Researcher: The starting design is a 71-residue minibinder against a phytocyanin domain-containing protein from Chlorella desiccata.

The target sequence, possibly one domain of the protein, is: MKFFAIIAALALGERALSAQAAGDHPVEWMVQSYEPMTVPLGHIVTFIWTGNHGIVHIPTEECPTTFADNPDIEILAPESVDGRYVWNADEAGEHWFTCQVGAHCDAGQKIKVIVTA

The binder starts as: MEKFTKNNFRKFLKKKAEELGWTLENIAWAIDTLEDELGEDIYKKNFDFEEMKKIGEKFLKKFKKEELGLQ

Folding the sequences together gives this model.
Amino acid sequence: MKFFAIIAALALGERALSAQAAGDHPVEWMVQSYEPMTVPLGHIVTFIWTGNHGIVHIPTEECPTTFADNPDIEILAPESVDGRYVWNADEAGEHWFTCQVGAHCDAGQKIKVIVTA
Amino acid sequence: MEKFTKNNFRKFLKKKAEELGWTLENIAWAIDTLEDELGEDIYKKNFDFEEMKKIGEKFLKKFKKEELGLQ
């Protein structure tokens, strides 16, 4: 049946086009609690958000007391409304991420990403 | 006696807002709103923490769910 073959071919094509997502770990980035996420080395984590957020790499689960002029943290994405940020998991180990906007970190917006070799 | 610090006050506010049934997103909003109203230099002025707790709790109870998007 030619119609079924076309559908099957389209489904395979759609699977191939979404294969890029196999190494992508999306995070709906908002003020909420996050469970630790385990990500293989070489994969990516895509933070996607509505509202005003940013991405900061921090050394521990502790929220920084300041995000300005702080040598212990790295601002990966400036605050923006309805944004996204792609993080490459290029270093094995534990990584912490938070948002630098207002009291978002203290309210719970932080995630541990464990990158496995 | 606990000192009035950013960490201690925000921790208190979060705990009280959670007891009132607020979502974490609205808790963040409430803390940001209160600090904007009072000014961030409040943490440098050695205010009495028990008095600031009263101010913070009164602020949280003042708002209706609909005004803060709590449902």

How does it sit?

Modeller: It binds through two helices. From helix 1, R10 lies against target A103 and forms a salt bridge with target D106, while K14 rests on target A107. From helix 2, L24 meets target V31 and Q32, A28 meets target V31 and H104, and I31 meets target A103. Binder D32 lies against target G102 and hydrogen-bonds to the backbone of A103. These structures and all the binding effects are computed, not measured, and may be mistaken.

Researcher: Is it true that E25->V + I31->L in the binder would leave binding unaffected?

Modeller: No, predicted binding falls sharply. E25 only grazes target V31, while I31 sits on target A103. The variant has no reliable pose, so its contacts can't be read. Leucine branches differently from isoleucine and may fit less well, but either change could be responsible.

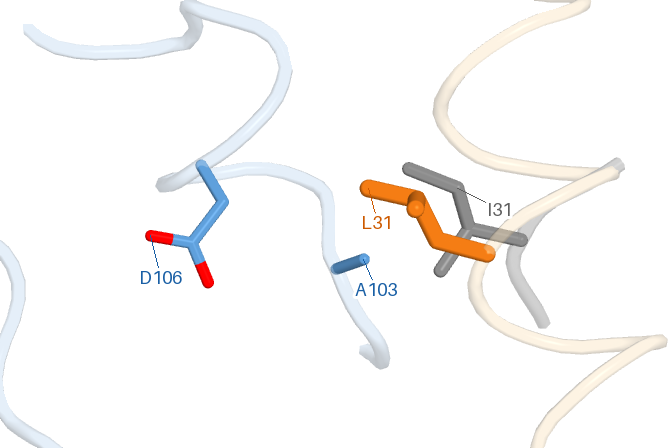
I31->L near target A103 and D106, with the old side chain gray, the new one orange and target residues blue. Here and below, any dashes link polar atoms that lie close in one sampled model; the text goes by what most predictions agree on, which may be fewer bonds.

Researcher: Is K44->E + F47->P favourable or unfavourable?

Modeller: Favourable in the prediction, and this becomes the current lead. Both positions lie in a binder loop, with no lasting target contact before or after. Proline might stiffen that loop, but the contacts don't explain the gain.

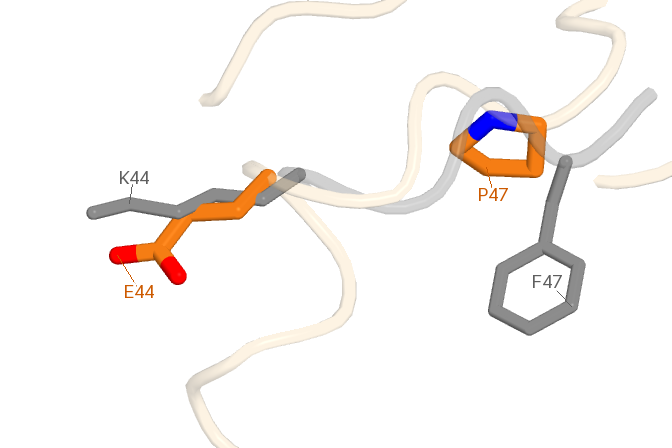
K44->E + F47->P, with no target residue close enough to draw.

Researcher: Would I31->L + D32->Y help or hurt?

Modeller: It is predicted to hurt badly, with no dependable pose. I31 covers target A103, and D32 hydrogen-bonds to that residue's backbone. A tyrosine ring probably suits this close approach less than a small carboxylate, though I31->L confounds the reading.

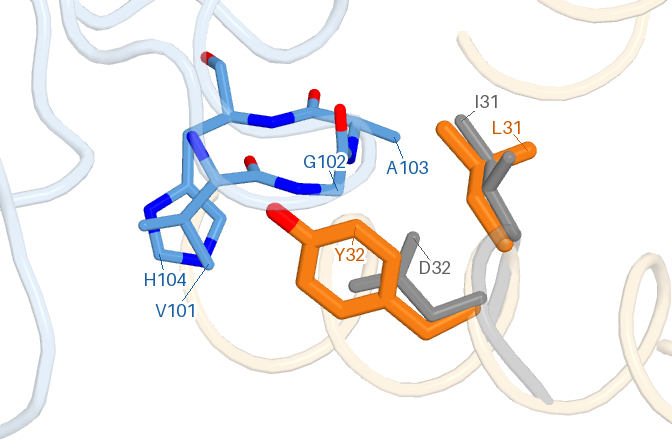
I31->L + D32->Y, overlaid on the earlier pose beside target V101, G102, A103 and H104.

Researcher: Does K14->R + L24->A make it a weaker binder?

Modeller: Yes, it is modelled as much weaker, and its placement is uncertain. Arginine keeps the charge of K14 but brings a broader tip toward target A107. Alanine removes most of the greasy side chain covering target V31 and Q32. Either could unseat the binder.

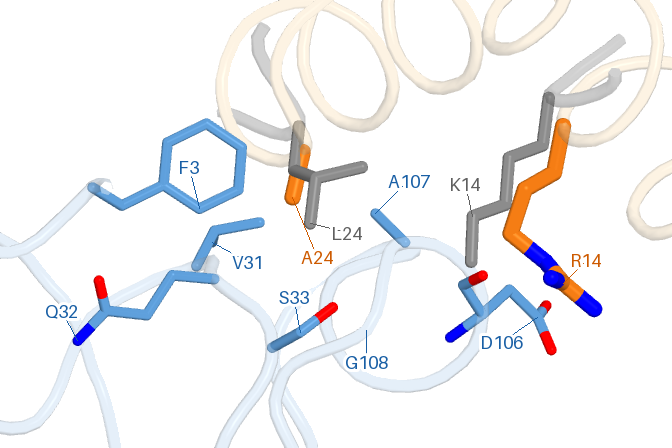
K14->R + L24->A, with target residues including V31, Q32 and A107.

Researcher: Should I expect L24->W + D32->W to boost binding?

Modeller: No, expect a steep decline, with no convincing pose. L24 fits against target V31 and Q32, and D32 against target G102 and A103. Two large rings may be more than these spots can hold, and tryptophan lacks the carboxylate of D32.

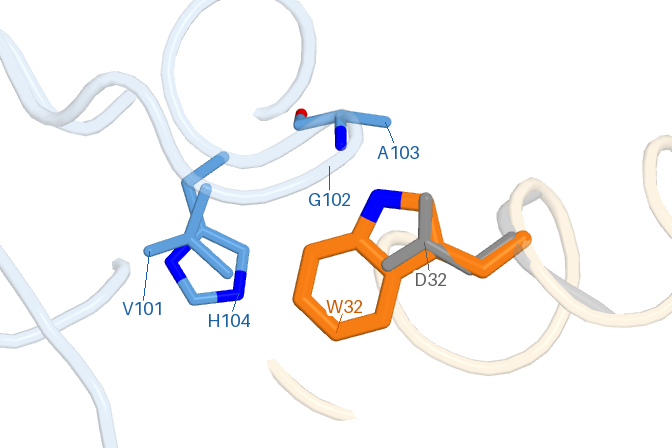
D32->W, overlaid on the earlier pose near target V101, G102, A103 and H104.

Researcher: Would E2->K + L24->P leave binding as it is?

Modeller: No, computed binding drops a long way. Position 2 stays off the target. P24 still touches target V31 and Q32, but binder A28 loses V31 and binder I27 picks up target A107. That suggests proline, which lacks a backbone NH, alters how helix 2 lies.

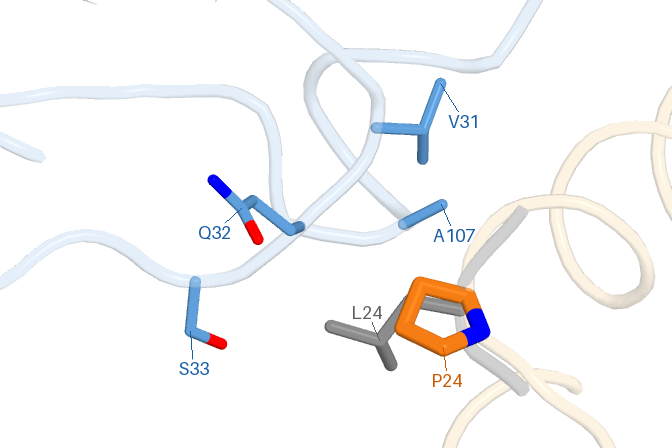
L24->P beside target V31, Q32, S33 and A107.

Researcher: How does W22->F + I31->M + D36->K come out, favourable or unfavourable?

Modeller: It is predicted to be favourable, and all three changes enter the current lead. Where I31 touches only target A103, the longer, flexible methionine also reaches D106 and A107. Positions 22 and 36 make no regular target contact in either form. The wider packing might help, but it can't be credited separately.

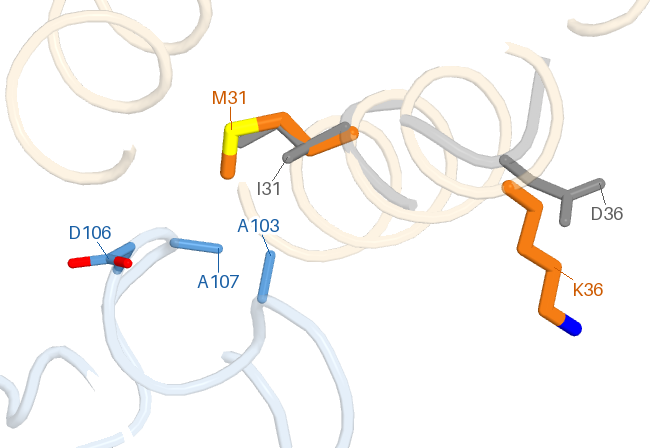
I31->M + D36->K, with target A103, D106 and A107.

Researcher: Does R10->A + L24->V help or hurt the interaction?

Modeller: Neither, really, in the prediction, so the current lead stays. The pose does shift. A10 gives up the salt bridge and touches target D106 and A107. V24 meets target M30 and V31, whereas L24 in the lead covers V31, Q32 and S33. Binder M31 loses target D106, and D32 loses its packing and hydrogen bond. Binder K6 may compensate, since it now contacts target A103 and D106 and hydrogen-bonds to the backbone of G102.

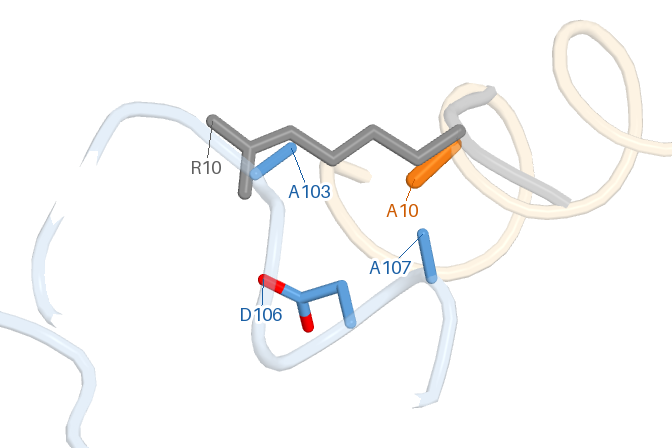
R10->A near target A103, D106 and A107, with the old binder overlaid on the new pose.

Researcher: Is the binder weaker with R10->H + K14->F + E25->Y?

Modeller: Yes, predicted binding is far weaker, and no pose is trustworthy. Histidine is shorter than R10 and mostly uncharged, a poor partner for target D106. Rings also replace K14 at target A107 and E25 at the edge of target V31. Since the previous round tolerates losing the salt bridge, the added bulk may matter too.

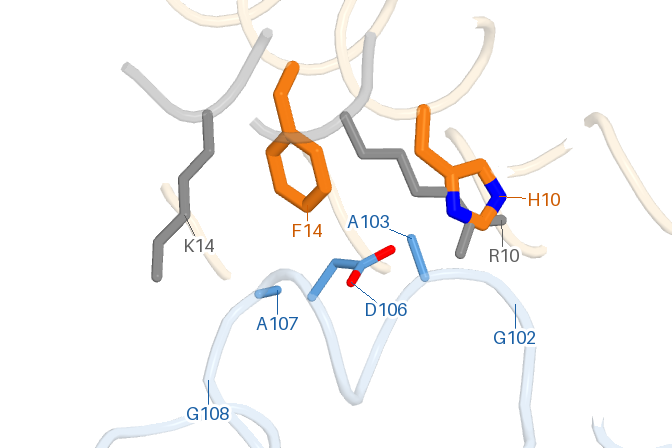
R10->H + K14->F, with target residues including A103, D106 and A107.

Researcher: Is a boost likely from E19->F + L24->P?

Modeller: No, a large decline is expected. Position 19 remains off the interface. P24 keeps target V31 and Q32 but misses S33, and binder I27 gains target A107 while K14 loses it. Both proline variants fare badly with different partner changes, which points toward the proline.

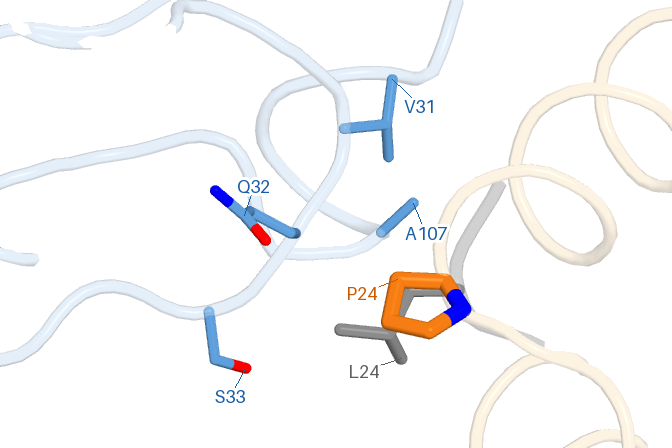
L24->P with target V31, Q32, S33 and A107.

Researcher: Is it true that K14->E + L24->M would make no difference?

Modeller: No, modelled binding drops heavily and the binder finds no clear position. K14 rests on target A107, next to the acidic D106, so a negative charge could be repelled. Methionine stays hydrophobic but lacks the branched shape leucine presents to target V31, Q32 and S33. The two effects can't be separated.

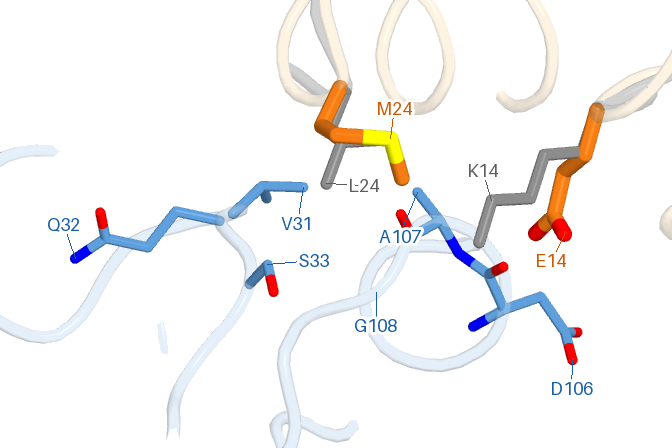
K14->E + L24->M, overlaid on the earlier pose with target residues including V31, Q32, D106 and A107.

Researcher: Would you call N7->Q + M31->I favourable or unfavourable?

Modeller: Favourable, as predicted, and both changes go into the current lead. N7 brushes target T65, while Q7 brushes target E62. Restoring isoleucine at 31 keeps target A103 but gives up D106 and A107. These contacts don't account for the gain, though they suggest methionine's extra reach is dispensable.

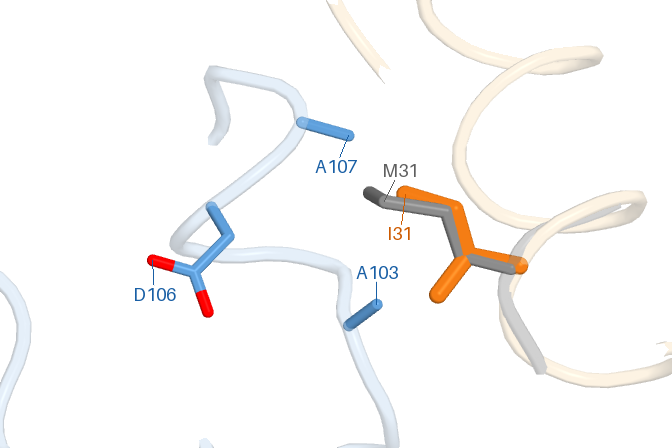
M31->I beside target A103, D106 and A107.

Researcher: Would E25->V + D32->Y help or hurt?

Modeller: It is expected to hurt greatly, leaving no credible pose. Valine is less suited to a helix than E25, which skims target V31. Tyrosine again replaces the small hydrogen-bonding group at target G102 and A103. Each change has appeared in another poor pair, so neither is isolated.

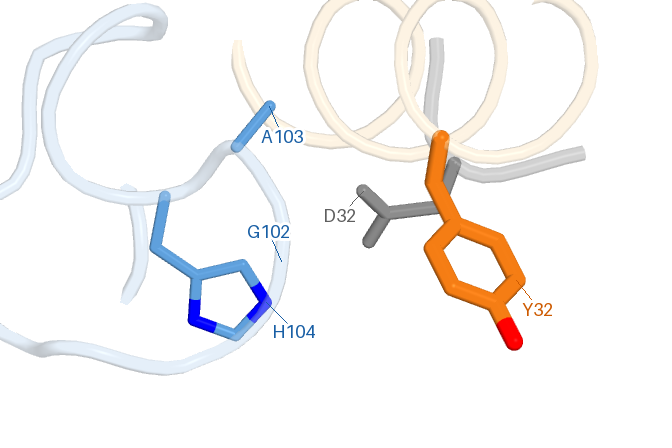
D32->Y near target G102, A103 and H104.

Researcher: Does R10->V + D32->T weaken binding?

Modeller: Yes, by a wide predicted margin. V10 touches target D106 but loses the salt bridge and the contact with A103. T32 keeps the hydrogen bond to the backbone of target A103 but no longer lies against G102. That bond alone is apparently not enough, and here binder K6 gains no compensating contacts.

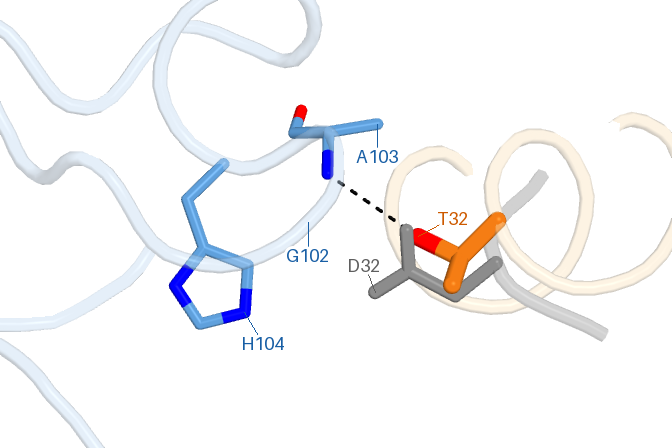
D32->T beside target G102, A103 and H104.

Researcher: Should I expect a boost from M1->Q + E40->S + K62->E?

Modeller: No, expect about the same binding, so the current lead stands. Binder positions 1 and 40 are in loops and 62 is in helix 3. None holds a target contact before or after.

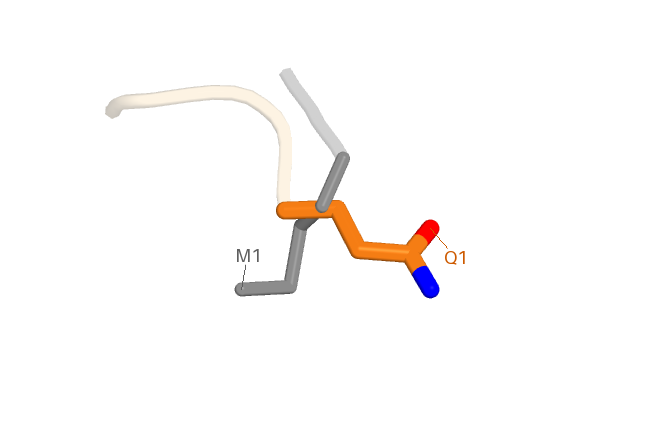
M1->Q, with no target residue within drawing range.

Researcher: Would E40->S + E67->K leave binding unaffected?

Modeller: Yes, essentially, according to the prediction, and the pair isn't kept. It makes the binder more positive, but both positions stay off the target, which probably explains the indifference.

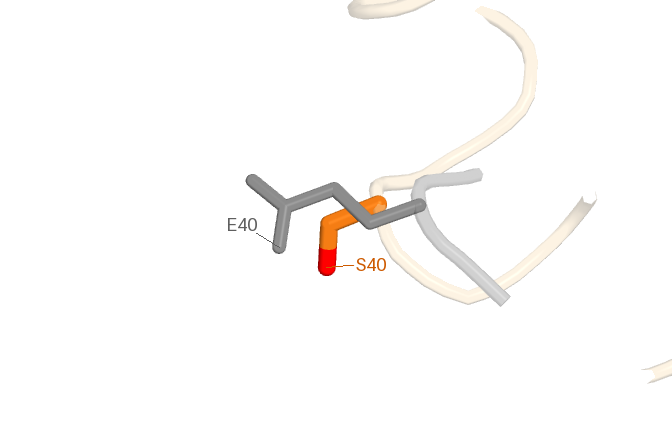
E40->S, with no target residue near enough to show.

Researcher: Is M1->Q + K62->E favourable or unfavourable?

Modeller: Neither; it looks neutral in the prediction and isn't adopted. Neither binder position engages the target, and the result matches the round that also includes E40->S.

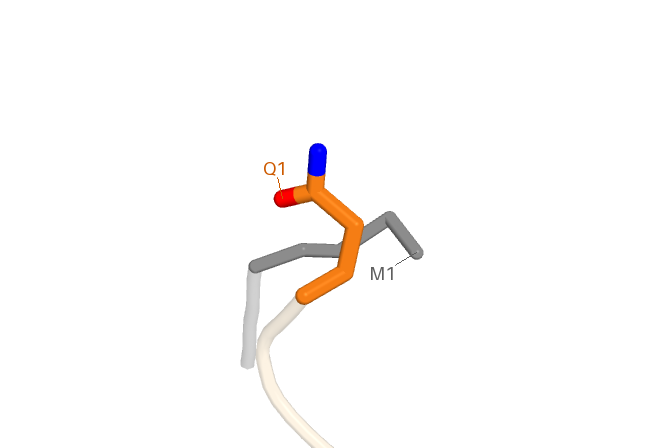
M1->Q, with no target residue close enough to appear.

Researcher: Does I55->V + K62->E help or hurt?

Modeller: Neither, as computed, so the current lead holds. Valine trims one carbon and glutamate reverses a charge, both in binder helix 3, and neither old nor new side chains stay in touch with the target.

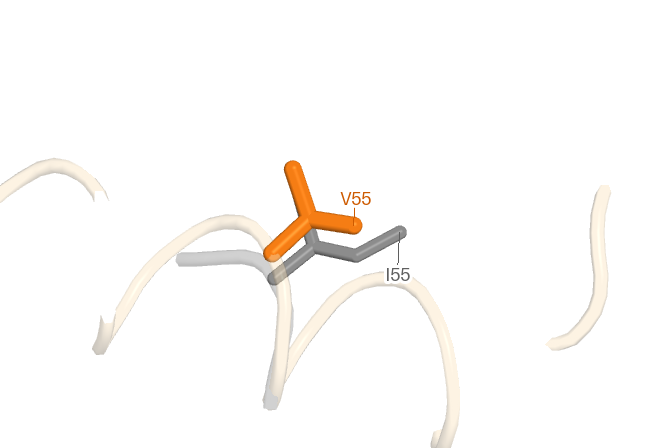
I55->V, with no target residue nearby to draw.

Researcher: Which design is best overall?

Modeller: The one carrying N7->Q + W22->F + D36->K + K44->E + F47->P, with isoleucine restored at 31. Its predicted binding is far better than the start's, and its modelled interface is confident.

Its sequence is: MEKFTKQNFRKFLKKKAEELGFTLENIAWAIDTLEKELGEDIYEKNPDFEEMKKIGEKFLKKFKKEELGLQ

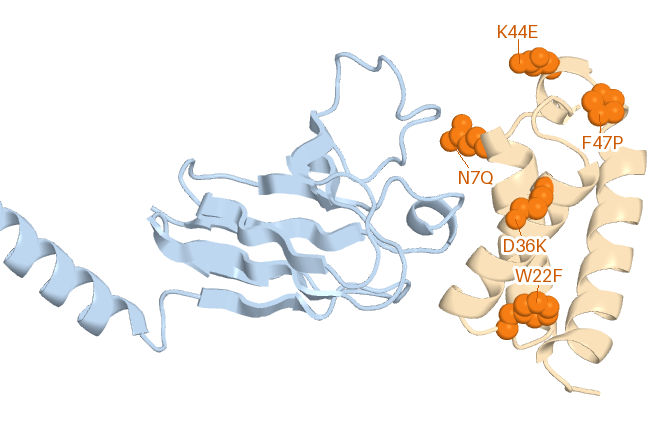
The whole final complex, with the target pale blue, the binder pale orange and side chains that differ from the start as orange spheres.

Researcher: So what does this target want from a binder?

Modeller: The predictions favour keeping the six starting interface residues. On binder helix 1, that means long, positive side chains: R10 pairing with target D106 and lying on A103, and K14 resting on target A107. On helix 2, it means a branched hydrophobic L24 over target V31, Q32 and S33, a small A28 against V31 and H104, and I31 on A103, where methionine also appears workable. A short, acidic D32 sits against target G102 and hydrogen-bonds to the backbone of A103. A28 is never varied, and R10 and L24 are replaced without predicted loss only in a shifted pose.

The predictions disfavour proline at binder position 24. They also go against variants with rings at 10, 14, 24, 25 or 32, glutamate at 14, valine at 25 or leucine at 31, although these always come with other changes. The retained changes all lie at or beyond the edge of the interface, so the approach they favour is to preserve that compact set of contacts and vary the binder around it.